User: Here are two protein chains, each numbered sequentially from its first residue. The target is a bacterial DUF4911 domain-containing protein: MEKTKRFIMSREGIGFFKAILESYEEVALLTVLDGKRGDIQVIFPVCFEETVDGIIADMARFGIAFQEVADV
The binder is a nanobody, and this is the starting reference: QVQLQESGGGLVQAGGSLRLSCAVSGSFRGILIMDWYRQAPGKQRELVASLILDSNTKYADSVKGRFTITRDNAKNTVYLQMNSLKPEDTAVYYCHAIVLSASRGPRLVEYWGQGTQVTVSS

This is the structural model for those sequences.
């Protein structure tokens, strides 16, 4: 079973997120919905939810700007 | 565990140049950010230059046009080329890195070097 999270994230933040996800096989898939707005979607198996949440928390701790958004 | 080893500091006359190096060793999956900070006596530590994901560079206004940060991925080493040095550049320069941990699960971990002294005489 998979879950989805959606974010508004800076271009720099998207780059960080991609680099992290690519370093760890099959944790999540990042899709850019609207590059100009920084609108992205992250899809991951439920068993990786804690991992994905940890990555997001680490990015916030190091000052990478983003906002998680509800479905629109 | 990761270690940052700085080198290249020293005494130089105003108008001169130095190249600082910081070698990253140990166990990690990747390096996301490599920075140089500096701290002059009685002042707060300040960011000098940042290299983000091997391509995005940022510089303090006081060093723009004079300092250049570069990276050698094969050696996991970052360089700070410092040209047209001024007495106000005198400080201890610190290497700083944010890396992807080699341990369980994705984690971003921060590491600091021991610092290298740069002294610019007039």
């Amino acid at each position: 079973m998979e879950k989805t999270k959606r974010f508004i994230m800076s271009r720099e933040g998207i780059g960080f997120f991609k680099a992290i996800l690519e370093s760890y096989e099959e944790v999540a898939l990042l899709t850019v919905l609207d590059g100009k707005r920084g609108d992205i979607q992250v899809i991951f198996p439920v068993c990786f939810e804690e991992t994905v949440d940890g990555i997001i928390a680490d990015m916030a701790r190091f000052g990478i700007a983003f906002q998680e958004v509800a479905d629109v | 565990q990761v270690q940052l080893q700085e080198s290249g500091g020293g005494l130089v006359q105003a108008g001169g140049s130095l190249r600082l190096s910081c070698a990253v060793s140990g166990s990690f999956r990747g390096i996301l950010i490599m920075d140089w900070y500096r701290q002059a006596p009685g002042k707060q530590r300040e960011l000098v230059a940042s290299l983000i994901l091997d391509s995005n560079t940022k510089y303090a206004d006081s060093v723009k046009g004079r300092f250049t940060i570069t990276r050698d991925n094969a050696k996991n080493t970052v360089y700070l080329q410092m040209n047209s040095l001024k007495p106000e550049d005198t400080a201890v320069y610190y290497c700083h890195a944010i890396v992807l941990s080699a341990s369980r699960g994705p984690r971003l971990v921060e590491y600091w070097g021991q610092g290298t002294q740069v002294t610019v005489s007039s």
Where on the target is the binder meant to sit?

Expert: On a surface built mostly from helical residues: E12, G15, F16, A19, I20, E22 and S23, then T51, G54, I55, D58 and F62. Loop residues Y24 and V27 complete it. So the target offers a greasy centre (F16, A19, I20, I55, F62), an aromatic Y24, and acidic groups at E12, E22 and D58. The structures and binding outcomes discussed here are all computed predictions; none has been measured. For the starting binder, the model doesn't settle on a placement it trusts.

User: Take the binder's G105, in CDR3. What does the swap G105->R do?

Expert: It makes the binder less likely to bind, by the model, so G105 stays. Neither version has a trustworthy placement, so there are no contacts to explain the drop. Arginine adds a long, charged side chain where glycine has none, but how that matters here is unclear.

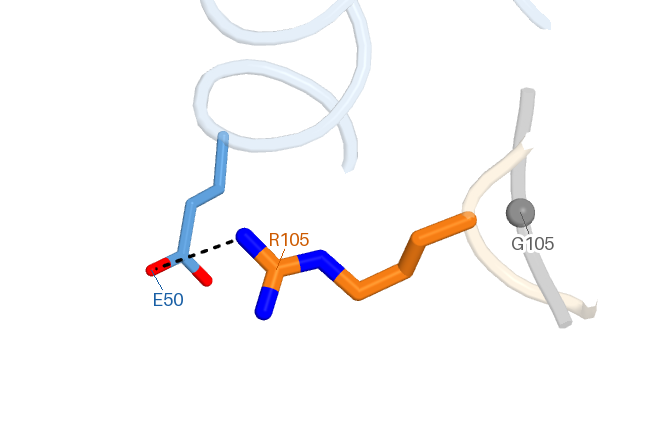
Close-up of G105->R, with the old side chain in gray, the new one in orange and the target's E50 in blue. Throughout, dashed lines are the polar contacts of just the one model drawn; only those that persist from model to model count as bonds in the text.

User: Elsewhere in CDR3, what about S101->L?

Expert: This variant is also less likely to bind, by the model, and S101 is retained. The swap trades a small polar side chain for a larger greasy one. Again, neither pose is reliable enough to say what either residue does at the target.

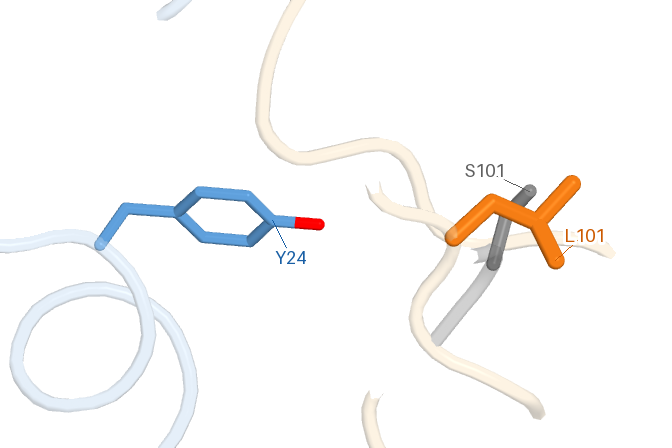
Close-up of S101->L, with the target's Y24 drawn.

User: Now CDR1. How does G30->R fare?

Expert: The modelled interaction gets stronger, and R30 joins the reference. The old glycine had no dependable contacts to compare. The new arginine only grazes the target's A19 and S23, so its visible contacts are thin support for the gain. Its positive charge may suit a surface with acidic residues nearby, though no salt bridge appears at this stage.

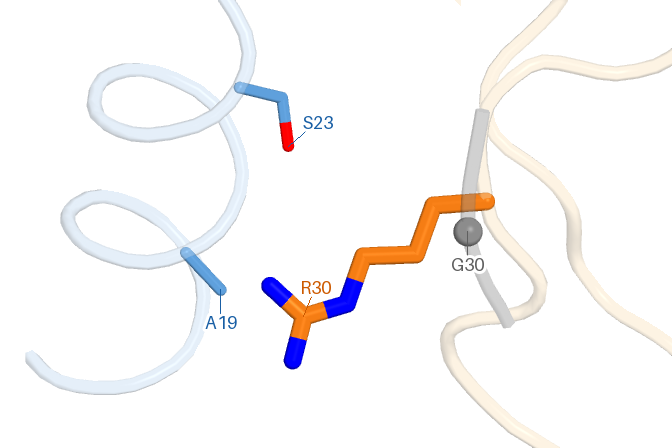
Close-up of G30->R, with the target's A19 and S23 drawn.

User: Two positions along in CDR1, L32 rests against the target's F16 and I20. What happens with L32->M?

Expert: This variant is more likely to bind, by the model, and M32 is carried forward. Methionine keeps both of those contacts and adds A19. The binder's I52 also comes to lie against F16, while its R29 loses a hydrogen bond to Y24. A plausible reading is that the extra greasy contact outweighs the lost polar one.

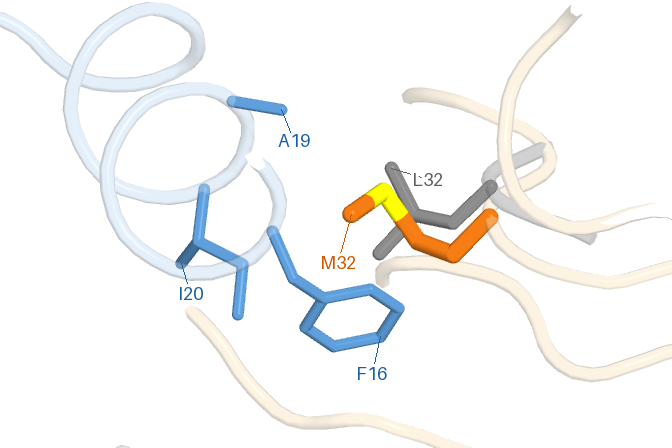
Close-up of L32->M, with the target's F16, A19 and I20 drawn.

User: Back to CDR3, where L100 touches the target's I20 and Y24. What does L100->V change?

Expert: The modelled interaction gets stronger again, and V100 enters the reference. Valine keeps I20 and Y24 and also reaches S23. Around it, the binder's R30 now forms a salt bridge with the target's E22, and the backbones of A102 and G105 each hydrogen-bond to Y24. The smaller side chain may let the loop sit better, though that is an inference from the changed contacts.

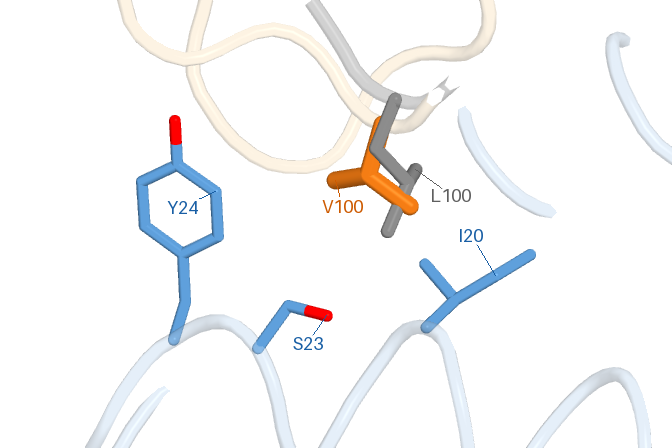
Close-up of L100->V, with the target's I20, S23 and Y24 drawn.

User: A102 is one of those backbone partners of Y24. What if A102->V is made?

Expert: That variant is less likely to bind, by the model, and A102 stays. V102 has no lasting contact with the target, so the backbone hydrogen bond to Y24 is gone. The binder's R107 also loses a hydrogen bond to the backbone of G54, while R29 gains contact with S23. Valine's extra bulk may be unwelcome here.

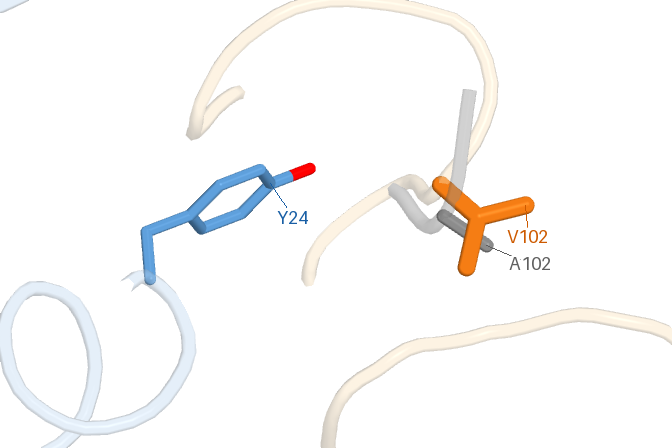
Close-up of A102->V, with the target's Y24 drawn.

User: P106, also in CDR3, lies against the target's Y24, T51 and I55. What does P106->G do?

Expert: It weakens the modelled interaction, so the proline remains. Glycine has no side chain to cover those three residues; what it offers instead is a backbone hydrogen bond to Y24. Three others to Y24 disappear, from the backbones of S101, A102 and G105. R29 picks up S23, which doesn't appear to make up for the losses.

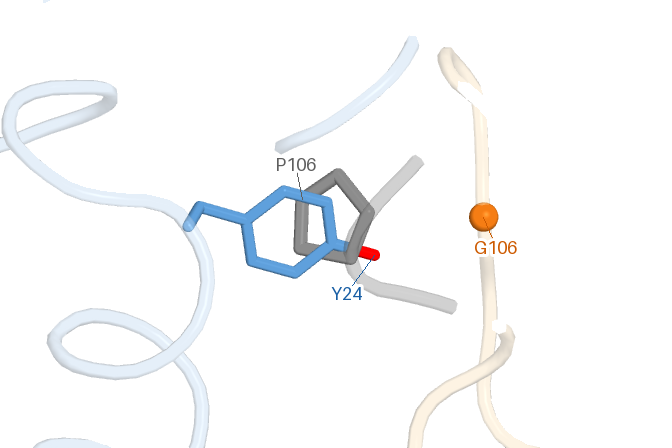
Close-up of P106->G near the target's Y24, with the old binder laid onto the new pose.

User: In CDR2, L53 touches the target's A19. How does L53->Y compare?

Expert: It comes out about level with the reference, by the model, and L53 is kept. The larger tyrosine covers G15 and F16 as well as A19. Meanwhile the binder's R30 gives up its salt bridge with E22 for a hydrogen bond to the backbone of A19. The added contact and the lost charge pairing may roughly cancel.

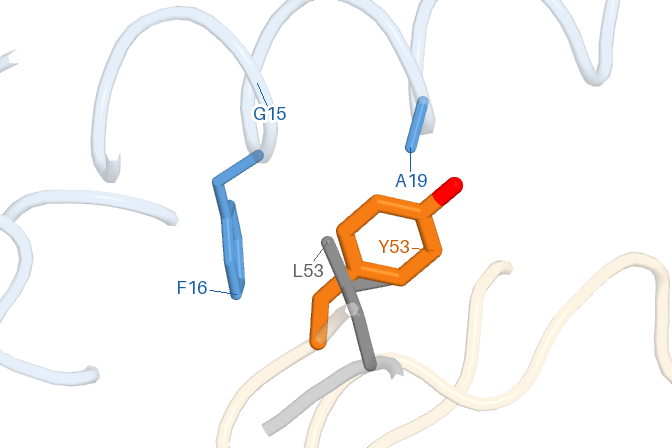
Close-up of L53->Y, with the target's G15, F16 and A19 drawn.

User: V109, late in CDR3, has no lasting contact with the target. What about V109->E?

Expert: This variant is more likely to bind, by the model, and E109 joins the reference. The contacts don't say why: E109 doesn't touch the target either, and the neighbouring L108 even loses a backbone hydrogen bond to R61. The swap replaces a greasy side chain with a negatively charged one, but the cause of the gain remains open.

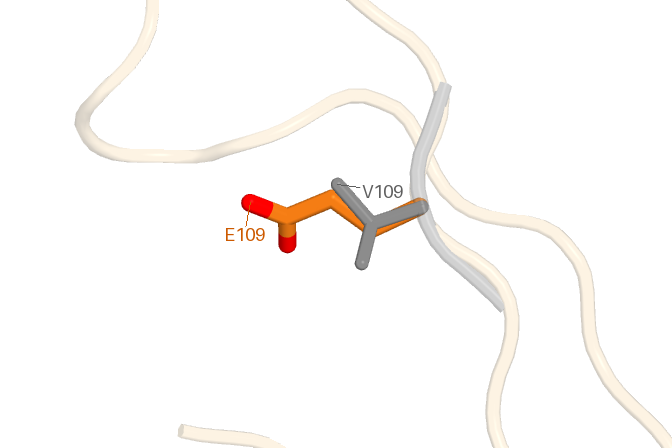
Close-up of V109->E, where no target residue is near enough to be drawn.

User: In CDR1, R29 hydrogen-bonds to the backbone of the target's S23 and lies against Y24. What does R29->F do?

Expert: The modelled interaction gets weaker, and R29 stays. Phenylalanine still covers Y24 and touches S23, but it has no polar group in its side chain to replace the hydrogen bond. Losing that bond is a likely part of the drop.

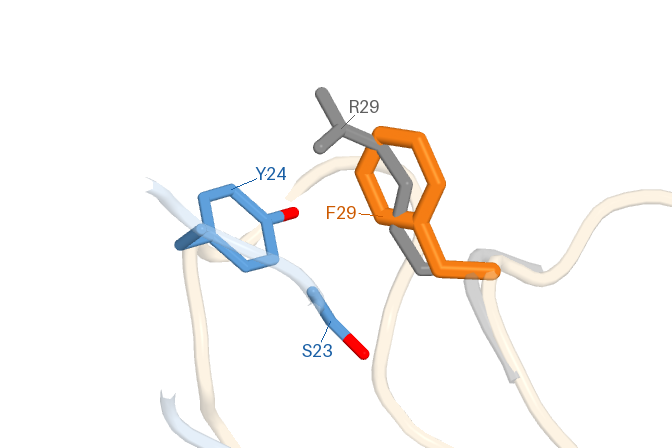
Close-up of R29->F, with the target's S23 and Y24 drawn.

User: The reference has changed since P106->G was tried, and P106 now touches the target's V27 as well as Y24, T51 and I55. What does the same swap do here?

Expert: It makes the binder much less likely to bind, by the model, so P106 is kept. Glycine again gives up the side-chain contacts for one backbone hydrogen bond to Y24. V100 loses S23, and G105 loses its backbone bond to Y24. There are gains: R29 meets S23, R107 lies against D58, and L108's backbone bonds to R61. They don't appear to compensate for the missing proline surface.

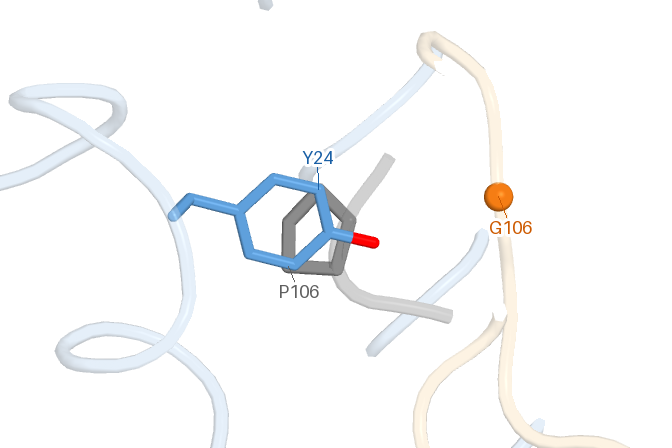
Close-up of P106->G in the updated reference, near the target's Y24, with the old binder laid onto the new pose.

User: Next to it, R107 forms a salt bridge with the target's D58 and rests on G54. What about R107->Q?

Expert: This variant is much less likely to bind, by the model, and the arginine stays. Glutamine is polar but uncharged, so it can't form the salt bridge, and contact with G54 goes too. Q107 gains a backbone hydrogen bond to Y24, and R29 touches S23. Losing the charge pairing probably matters most.

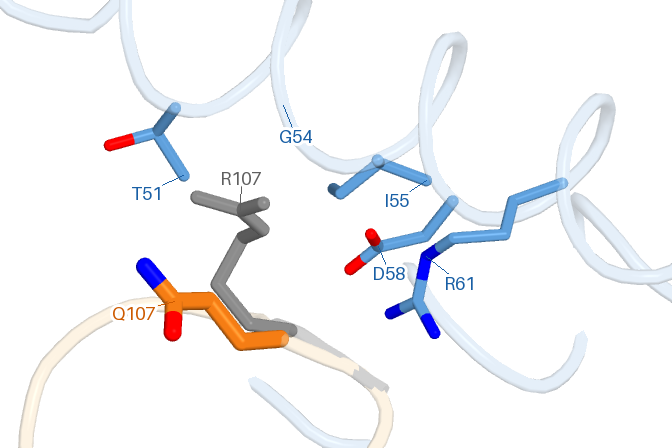
Close-up of R107->Q, with the target's T51, G54, I55, D58 and R61 drawn.

User: V100 now touches the target's I20, S23 and Y24. What if leucine returns, V100->L?

Expert: The modelled interaction gets far weaker, and V100 is retained. Leucine keeps I20 and Y24 but loses S23. The binder's R30 also drops its salt bridge with E22, and L108 leaves I20. This agrees with the earlier swap in the other direction: the slightly smaller side chain seems to fit better.

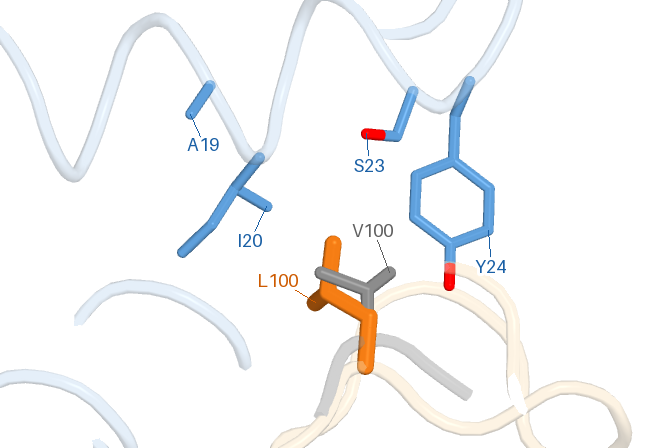
Close-up of V100->L, with the target's A19, I20, S23 and Y24 drawn.

User: S101 holds the target's Y24 through its backbone. How does S101->Y fare?

Expert: It is much less likely to bind, by the model, so the serine stays. The contacts explain little of this. The backbone hydrogen bond to Y24 survives, and the only listed loss is V100's contact with S23. Tyrosine is far bulkier than serine, which may disturb the loop, but that is a tentative reading.

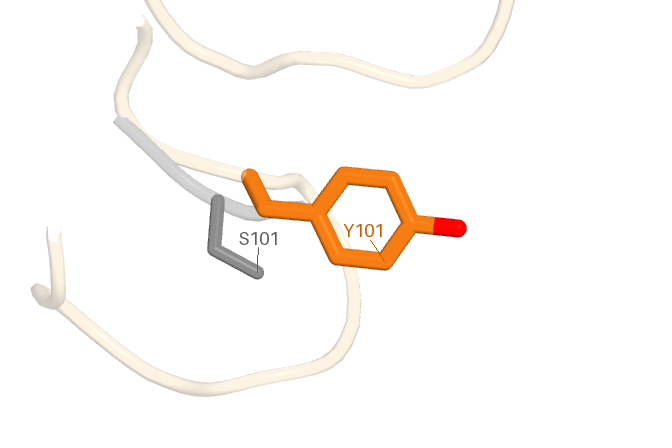
Close-up of S101->Y, where no target residue is near enough to be drawn.

User: At R107 again, what does a greasy side chain do, with R107->M?

Expert: The modelled interaction gets far weaker, and R107 is kept. Methionine, uncharged like glutamine, loses the salt bridge and only brushes Y24 and D58. S101's backbone bond to Y24 and P106's contact with Y24 vanish as well. New contacts from R29 to S23, R30 to the backbone of A19, and L108's backbone to R61 don't appear to offset this.

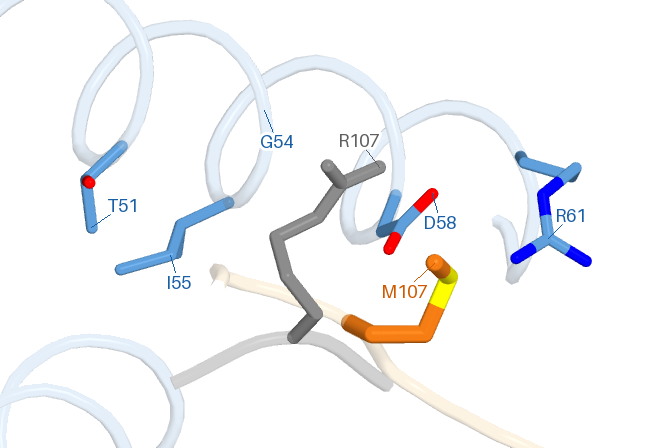
Close-up of R107->M, with the target's T51, G54, I55, D58 and R61 drawn.

User: In CDR2, I52 lies against the target's F16. What about I52->L?

Expert: There is hardly any difference from the reference, by the model, and I52 stays. Leucine keeps F16 and adds contact with E12. The two side chains are similar in size and greasiness, which fits the flat result.

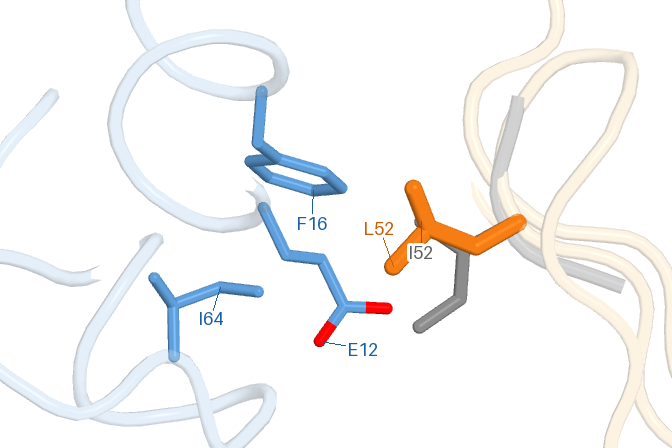
Close-up of I52->L, with the target's E12, F16 and I64 drawn.

User: With every variant now covered, which design is the overall best?

Expert: The reference carrying G30->R + L32->M + L100->V + V109->E. It is far more likely to bind than the starting binder, by the model, and its predicted placement is now a confident one. Its sequence is: QVQLQESGGGLVQAGGSLRLSCAVSGSFRRIMIMDWYRQAPGKQRELVASLILDSNTKYADSVKGRFTITRDNAKNTVYLQMNSLKPEDTAVYYCHAIVVSASRGPRLEEYWGQGTQVTVSS

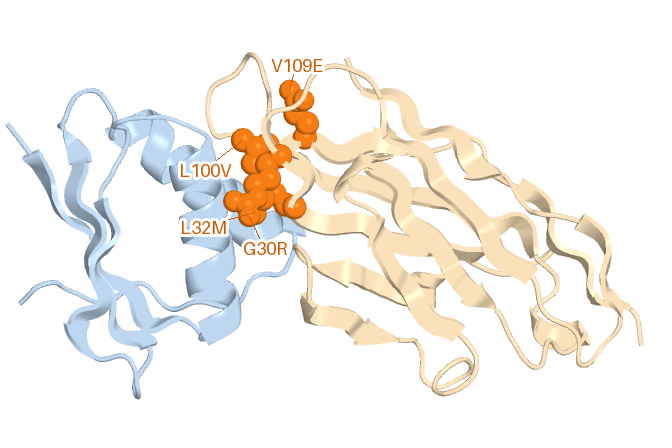
The whole final complex, with the target in pale blue, the binder in pale orange and the side chains that differ from the start as orange spheres.

User: So what does this target want from a binder?

Expert: The predictions favor a greasy core edged with positive charge. In CDR1, M32 covers the target's F16, A19 and I20, and methionine is preferred to leucine. I52 and L53 in CDR2 support that patch, and the swaps tried there, to leucine and tyrosine, change little. In CDR3, L108 spans F16, I20, D58 and F62, though no swap tests it.

Arginine suits the edges. R107 pairs with D58, and both uncharged replacements are predicted to be much worse. R30 pairs with E22 in the final model and is favored over glycine, while R29 holds the backbone of S23 and is favored over phenylalanine.

Around Y24, the CDR3 loop seems to need particular shapes. Proline is favored at 106, where glycine does worse in both references, and valine beats leucine at 100 in both directions. Small residues are favored at 101 and 102. Glycine is preferred to arginine at 105, but that test, like S101->L, lacks a reliable pose. E109 helps in the model for reasons the contacts don't show.

What to avoid, then, is removing the charge at 107, stripping the side chain from 106, or adding bulk at 100, 101 or 102. All of this is guidance from predictions, and whether any of these designs really binds is unknown.